The target is an HTH TetR-type domain-containing protein from Microbacteriaceae, with this sequence: MDLFLERGFDDVTVGDIAHAAGVTERTFFRYFADKREVLFVDQAAYQAYFLDALAVSTATTPMALIEDALRGGAEFFPEERRLWSRTRQQIIDSSPGLLERESLKRASLTNALGAALTVRGTAAIAAALAAQTGTAVFYIAYGAWTTQLETRTFIELLDATIDEFRTLLA

The starting design is a 69-residue minibinder: SLSIKEMKEILKSLLAWAFMKVLMIKFAESSKDDSEEERERKEREIRKLRRVIRKIARAADELEEEEEQ

Predicted complex (target, then binder):
């Protein structure tokens, strides 16, 4: 793995991916525009987990609405998805271009959550703060969940991270 | 019930997962600590994944044909 990480995803061609998978480049490009798309599918479905939970929440404060959204988002990451998520993150961490795209993906979620809070009546600054705080909490839990020795489920880690945030504010 | 568009997105997602698993194994192959037994195990997993990828791609092609009818 160390030599692989030193080469990085940037050195892997579509030809390499297709050959390893036993298909042609033409078959690969039938479904994906480039090699990076394999890592960034399901964006709309991913965001829907958060936004649907926010939309049906009966919470009355922006932070409580966001916490409900985060728990909805956590359903995207059952235990069966842990190994895939860990490997995906290792690949992203090996490439500056992929890190940039991951950052844009996370910013897109933050903007969607902020917009949804505004629709629910939250003032602009409060919505922005709650959305930024929520995604920070979510991705701190995600980082812990994808470490090699971690055995807790994502929802357990998310709840623990929310509790830690509350302690910080006390 | 799922629409044809929803089924296509699911199959694309499954293809992404399968390609990702192949990448996982191929990247791990660069480890200098791999024994010959570990290499053989990874090759068997790759062969299984290739069969899965072909099945998913075939299902996606069948959905395209149905949509055209």
């Amino acid at each position: 793995m160390d030599l692989f990480l030193e080469r990085g995803f940037d050195d892997v061609t579509v030809g390499d991916i297709a050959h390893a998978a036993g298909v042609t480049e033409r078959t690969f490009f039938r479904y994906f525009a480039d090699k990076r798309e394999v890592l960034f599918v399901d964006q709309a479905a991913y965001q829907a987990y958060f936004l649907d939970a926010l939309a049906v929440s009966t919470a009355t404060t922006p932070m409580a609405l966001i916490e409900d959204a985060l728990r909805g988002g956590a359903e995207f990451f059952p235990e069966e998805r842990r190994l895939w998520s860990r490997t995906r993150q290792q690949i992203i961490d090996s490439s500056p271009g992929l890190l940039e795209r991951e950052s844009l993906k996370r910013a897109s979620l933050t903007n969607a959550l902020g917009a949804a809070l505004t629709v629910r009546g939250t003032a602009a600054i409060a919505a922005a703060l709650a959305a930024q705080t929520g995604t920070a909490v979510f991705y701190i839990a995600y980082g812990a969940w994808t470490t090699q020795l971690e055995t807790r489920t994502f929802i357990e880690l998310l709840d623990a991270t929310i509790d830690e945030f509350r302690t910080l504010l006390a | 019930s799922l629409s044809i568009k929803e089924m296509k997105e699911i199959l694309k997602s499954l293809l992404a997962w399968a390609f990702m698993k192949v990448l996982m194994i191929k990247f791990a192959e660069s480890s200098k600590d791999d024994s010959e037994e570990e290499r053989e195990r990874k090759e068997r997993e790759i062969r299984k994944l290739r069969r899965v990828i072909r099945k998913i791609a075939r299902a996606a092609d069948e959905l395209e044909e149905e949509e055209e009818q």

The binder's first helix lies across a largely hydrophobic site that includes target I17, F28, F32, V38, L39 and W84, with charged E37 and D42 alongside. Its second helix meets target A20 to G22, R30 and Y31. All structures and changes in binding here are computed, not measured. Each variant is compared with the parent sequence, the best design up to that point.

## L23Y

Binder L23 touches only target I17. Is L23Y predicted to bind better or worse than the starting design?

Far better in the prediction, and it becomes the parent sequence. Tyrosine hydrogen-bonds to the backbone of target R7 and F9 and contacts G8, F9, V12, I17 and I91. Binder F27 also gains a backbone hydrogen bond with R7. The longer, hydroxyl-tipped side chain probably anchors a loop that leucine cannot reach.

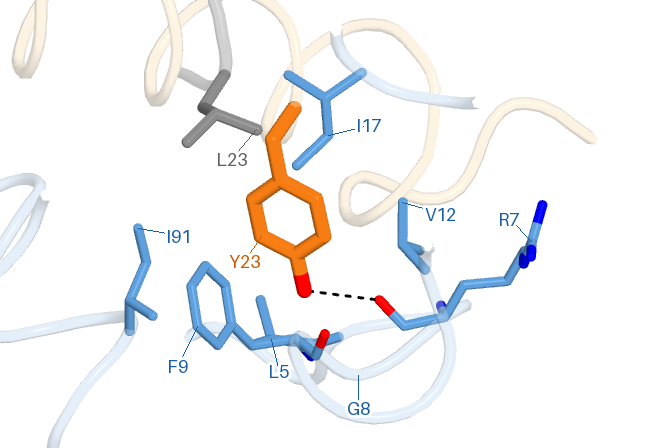
L23Y is shown near target R7, F9, V12 and I17, with the old side chain gray, the new one orange and target residues blue. Only one of the repeated predictions is pictured each time, with dashes for its possible hydrogen bonds; the discussion ignores those that don't recur across predictions.

## R50L

On the second helix, binder R50 hydrogen-bonds to the backbone of target A20 and rests against A21 and G22. Does R50L tend to improve or spoil modelled binding?

It spoils modelled binding badly. Leucine touches A20 and A21, but the binder adopts a different pose. Leucine's side chain cannot hydrogen-bond, so a positioning contact may have been lost.

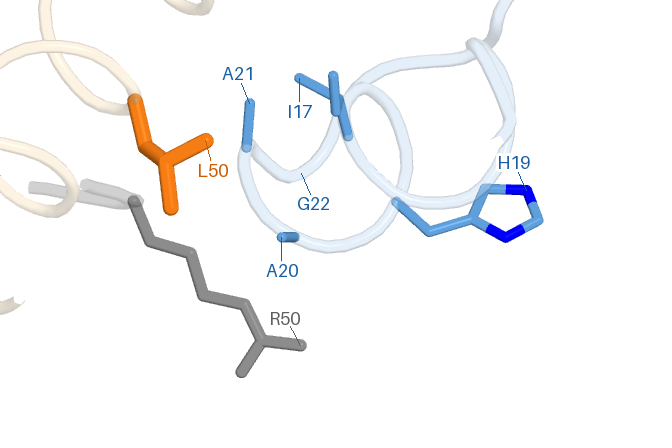
R50L is shown beside target A20, A21 and G22.

## K12R and W17R

Binder K12 forms a salt bridge with target E37, hydrogen-bonds to the Y31 backbone and touches F32, while binder W17 lies against target W84. Which ranks higher for predicted binding, K12R with W17R or the parent sequence?

The variant is predicted to be stronger, and both edits are carried forward. R12 keeps the lysine's contacts. R17 still meets W84 and adds a salt bridge to target D42, despite the like charge of R81 nearby. That bridge may help, but neither edit is tested alone.

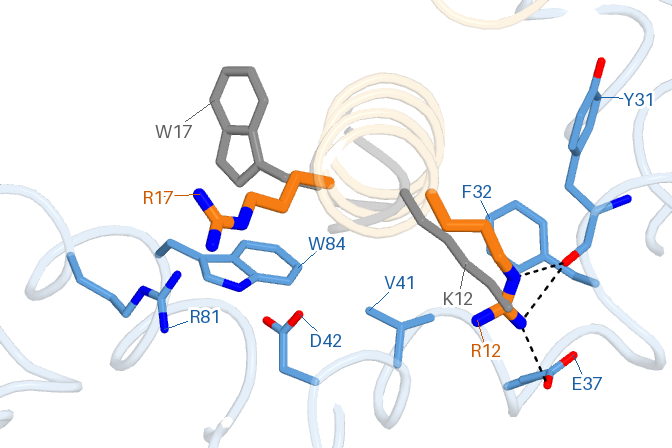
K12R and W17R are shown with target F32, E37, D42, R81 and W84.

## S13A and R50H

Binder S13 hydrogen-bonds to target D42, and binder R50 to the A20 backbone. Should S13A with R50H bind better or worse, by prediction?

Worse; predicted binding drops. Histidine preserves the arginine's contacts, while alanine touches D42 without a hydrogen bond. The missing hydroxyl is a plausible cause, though the two effects cannot be separated.

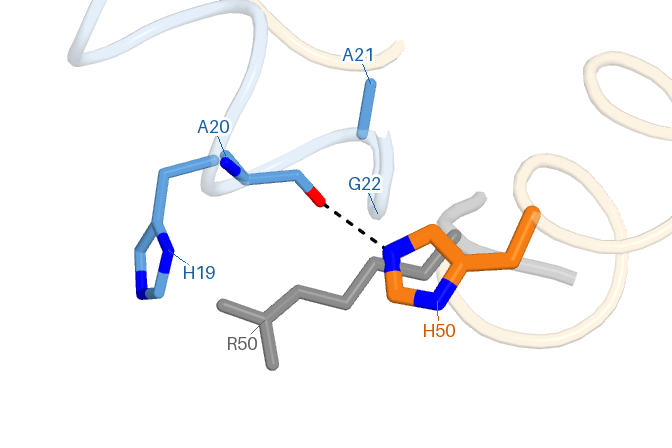
R50H is shown beside target A20, A21 and G22.

## K42H

Binder K42, on the second helix, has no lasting contact with the target. Is K42H expected to help or harm binding?

It is expected to harm it. Histidine makes no lasting contact either. Elsewhere, binder R17 and Y23 lose some packing and M24 gains some, but the contacts do not clearly explain the result.

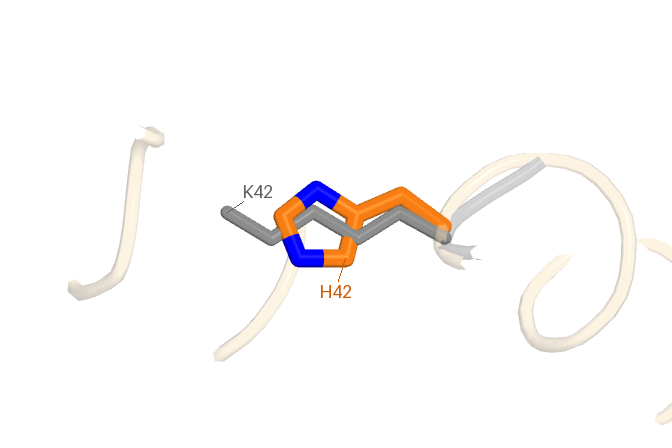
K42H is shown with the old binder laid onto the new pose and no target residue close enough to draw.

## A16W and Y23F

Binder A16 sits against target F32, V38 and V41, and binder Y23 hydrogen-bonds to the R7 and F9 backbone. Which is modelled to bind more strongly, A16W with Y23F or the parent sequence?

The parent sequence, by a wide predicted margin. Tryptophan reaches target W84 and the E37 backbone, but the pose shifts, and the hydrogen bonds from binder positions 13 and 23 disappear. Crowding at 16, the missing hydroxyl at 23, or both could be responsible.

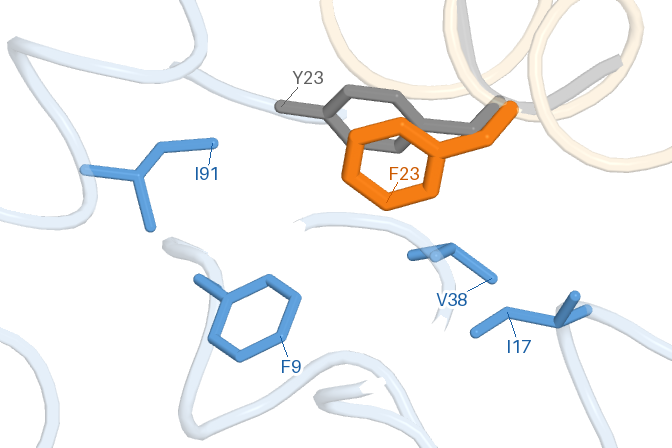
Y23F is shown near target F9, I17, V38 and I91, with the old binder laid onto the new pose.

## R17A

Binder R17 pairs with target D42 and lies against W84, near R81. Does R17A bind better or worse in the model?

Worse; modelled binding falls. Alanine holds no contact with the target, presumably because it is too short to reach W84 or the charges around it.

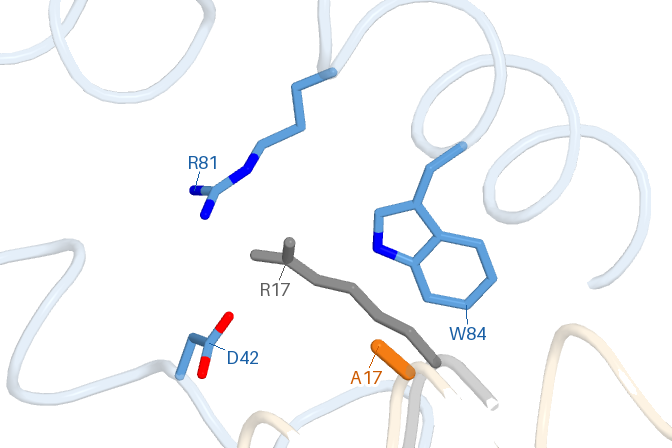
R17A is shown with target D42, R81 and W84.

## M20I

Binder M20 nestles among target F9, V38, L39 and W84. Does M20I tend to improve or spoil predicted binding?

It improves predicted binding and joins the parent sequence. Isoleucine keeps those partners and adds target I91. Its branched, less flexible side chain may fit this hydrophobic pocket more snugly.

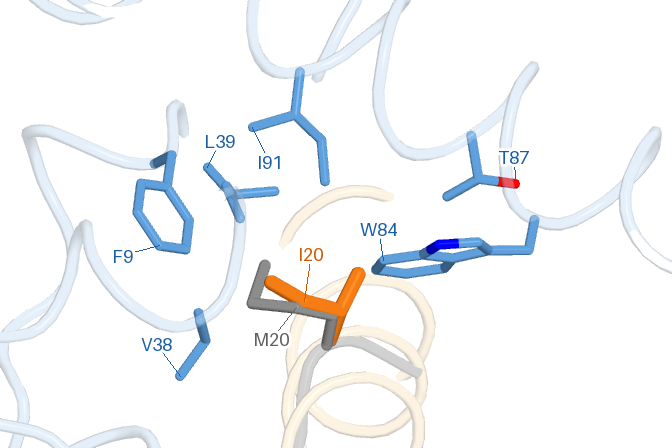
M20I is shown among target F9, V38, L39, W84 and I91.

## K21F

Binder K21 makes no consistent contact with the target. How does K21F rank against the parent sequence?

Their predicted binding looks equivalent, so K21 stays. Phenylalanine settles against target L83, W84 and T87, which shows that extra contacts need not bring a predicted gain.

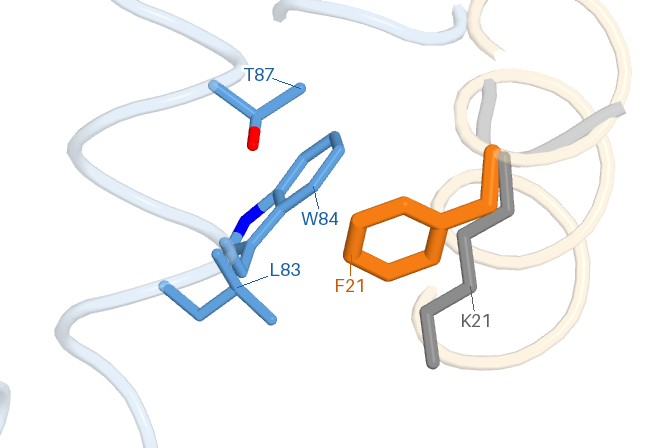
K21F is shown beside target L83, W84 and T87.

## A16G and R50Q

Binder A16 touches target F32, V38 and V41, while binder R50 hydrogen-bonds to the A20 backbone. Is A16G with R50Q predicted to bind better or worse?

Neither; the prediction is about the same, and the parent sequence stays. Glycine only grazes F32 and V38. Glutamine keeps the arginine's hydrogen bond and packing, suggesting that position 50 can do without a positive charge.

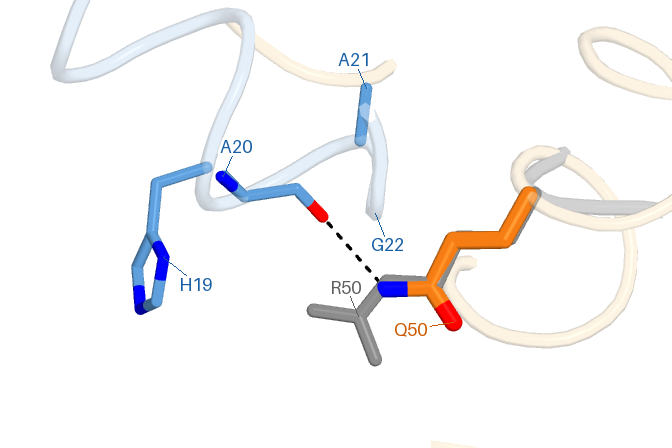
R50Q is shown beside target A20, A21 and G22.

## R17W and A28S

In the present parent sequence, binder R17 lies against target W84 near R81, without the D42 salt bridge. Binder A28 touches target L5 and shares a backbone hydrogen bond with E6. Does R17W with A28S help or harm computed binding?

It harms computed binding. Tryptophan still meets W84, but serine only brushes E6 and R7. A looser hold on that loop may contribute, as may the change at 17.

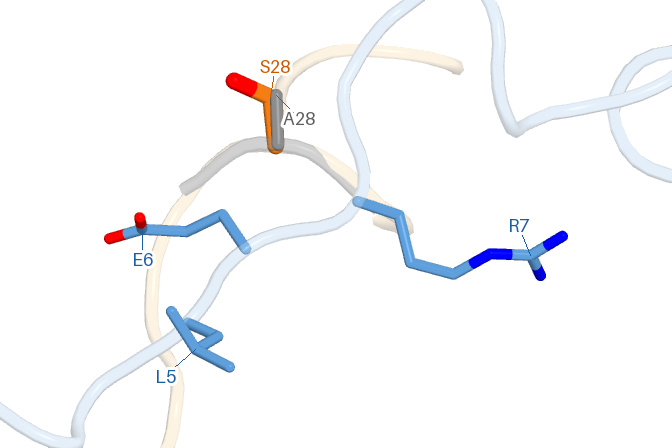
A28S is shown near target L5, E6 and R7.

## R17M and F19G

Binder R17 rests on target W84, and binder F19 is surrounded by target I17, A21, V23, F28 and F32. Which should rank higher, R17M with F19G or the parent sequence?

The parent sequence is predicted to bind far more strongly. The variant has no reliable pose, so its contacts cannot be read. Removing the ring probably empties a central hydrophobic pocket, although R17M may share the blame.

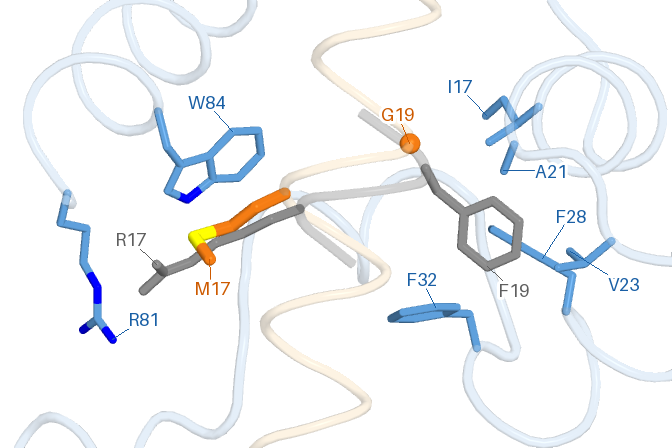
F19G and R17M are shown with target I17, V23, F28, F32 and W84.

## F27D

Binder F27 contacts target R7, V12, D16 and A20, with a backbone hydrogen bond to R7. Is F27D expected to bind better or worse?

Far worse, by prediction. Aspartate keeps no stable contact, and binder Y23 loses its hydrogen bond to R7. A short, charged side chain probably cannot replace the ring's packing, and target D16 may repel it.

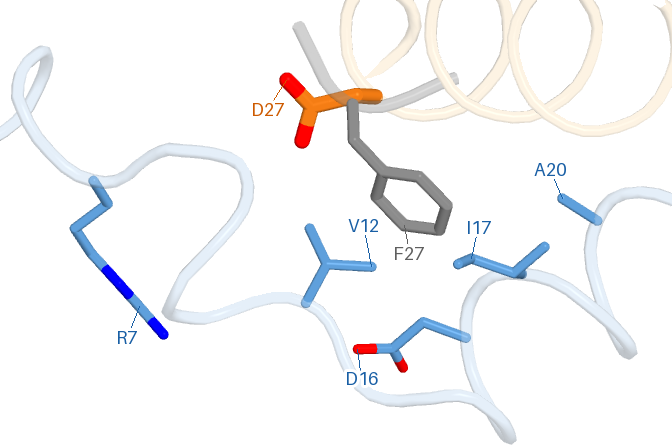
F27D is shown near target R7, V12, D16 and A20.

## F27V

Binder F27 spans the surface from target R7 and V12 to D16 and A20. Does F27V tend to improve or spoil modelled binding?

It spoils modelled binding, though less than aspartate does. Valine retains R7 and V12 but loses the other two partners and the backbone hydrogen bond. Size appears to matter here along with hydrophobicity.

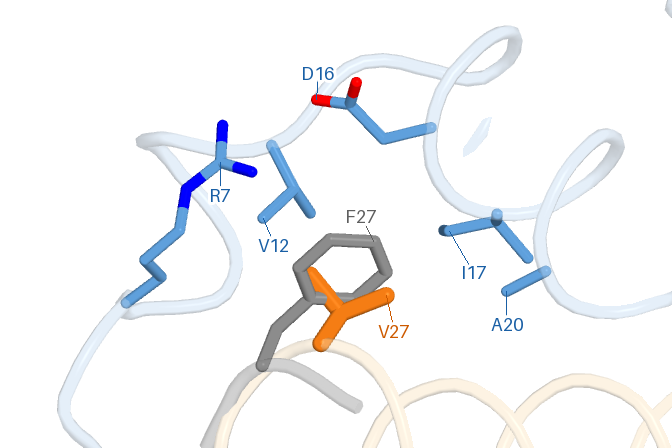
F27V is shown near target R7, V12, D16 and A20.

## R17W and F19M

Binder R17 meets target W84, while binder F19 fills the pocket lined by target I17, A21, V23, F28 and F32. How does R17W with F19M rank against the parent sequence?

The variant is predicted to be much weaker. Tryptophan keeps W84, but methionine loses V23 and F32. The pocket may need a broad aromatic ring, though neither edit is isolated.

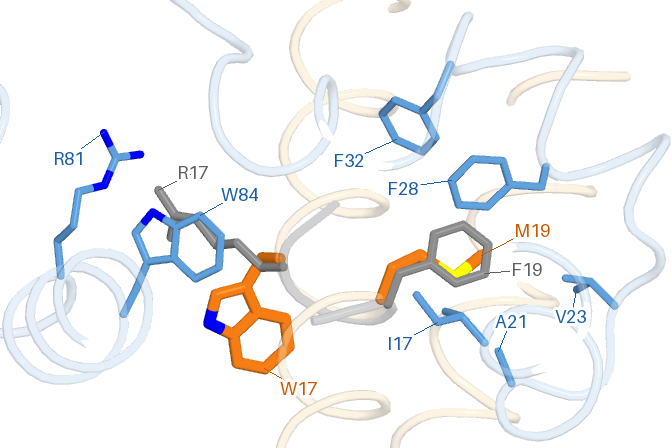
F19M and R17W are shown with target I17, V23, F28, F32 and W84.

## A16G

Binder A16 points its methyl group at target F32, V38 and V41. Is A16G alone predicted to bind better or worse?

Neither; predicted binding is about level, and A16 stays. Glycine makes only faint contact with F32 and V38, so the methyl group seems to contribute little.

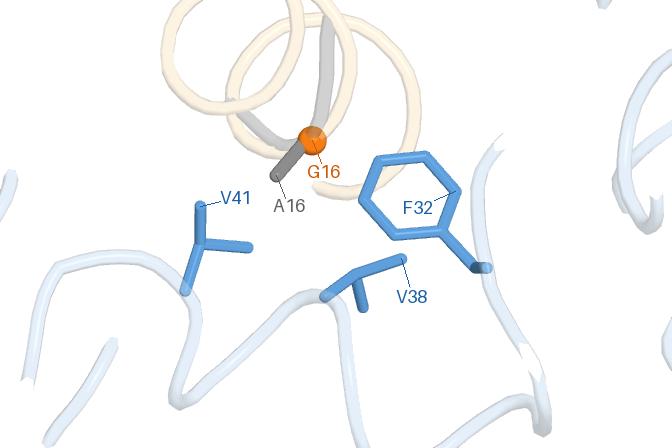
A16G is shown beside target F32, V38 and V41.

## R17K

Binder R17 lies along target W84, close to R81. Does R17K help or harm computed binding?

It seems to do neither in the model, so R17 stays. Lysine has the same neighbors, suggesting that either long, positive side chain can serve.

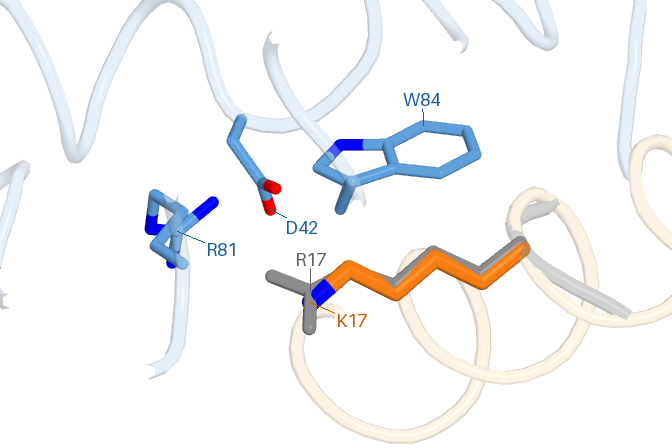
R17K is shown with target D42, R81 and W84.

## Y23W and E29G

Binder Y23 hydrogen-bonds to the backbone of target R7 and F9 and contacts G8, F9, V12 and I91. Binder E29, in a loop, only grazes target E6. Which ranks higher, Y23W with E29G or the parent sequence?

The parent sequence is predicted to be stronger. Tryptophan keeps the packing but loses both hydrogen bonds, and glycine makes no lasting contact. This fits a role for the tyrosine hydroxyl, though a more flexible binder loop could also matter.

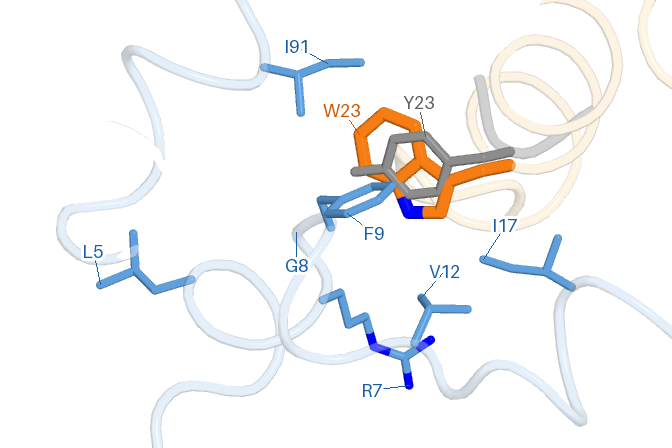
Y23W is shown near target R7, G8, F9, V12 and I91.

## I20V

Binder I20 contacts target F9, V38, L39, W84 and I91. Is I20V modelled to bind better or worse?

Neither; modelled binding is about the same, and I20 stays. Valine gives up F9 and I91, so the I91 contact alone probably does not explain isoleucine's earlier advantage. Their shared branched shape may count for more.

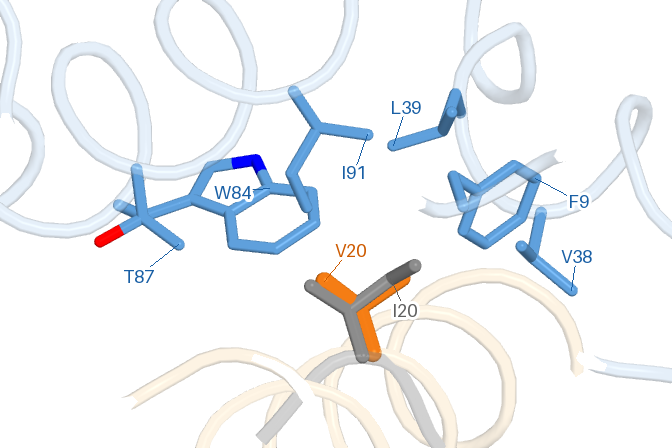
I20V is shown among target F9, V38, L39, W84 and I91.

## What the predictions favor

The best design carries K12R, W17R, M20I and L23Y. It has a confidently modelled interface and is predicted to bind far better than the starting design.

Its sequence is: SLSIKEMKEILRSLLARAFIKVYMIKFAESSKDDSEEERERKEREIRKLRRVIRKIARAADELEEEEEQ

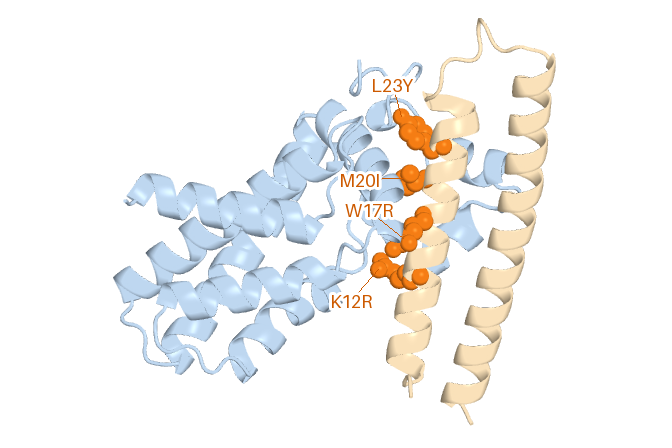
The final complex is shown with the target pale blue, the binder pale orange and the side chains that differ from the start as orange spheres.

The predictions favor three aromatic residues on the binder's first helix: F19 in the pocket by target F28 and F32, Y23 with its hydroxyl at the backbone of the target's R7 to F9 loop, and F27 across target V12 and A20. The case for F19 rests on paired edits. Binder position 20 suits isoleucine or valine, position 16 accepts alanine or glycine, and position 17 suits arginine or lysine beside target W84.

Around this core, the favored design keeps binder R12 paired with target E37, binder S13 bonded to target D42, and a hydrogen-bond donor at 50 for the target A20 backbone, where glutamine also appears acceptable. The predictions argue against leucine at 50, alanine at 17, and small or acidic residues at 27. Less directly, they warn against bulk at 16, removing the ring at 19, and losing the hydroxyl at 13 or 23.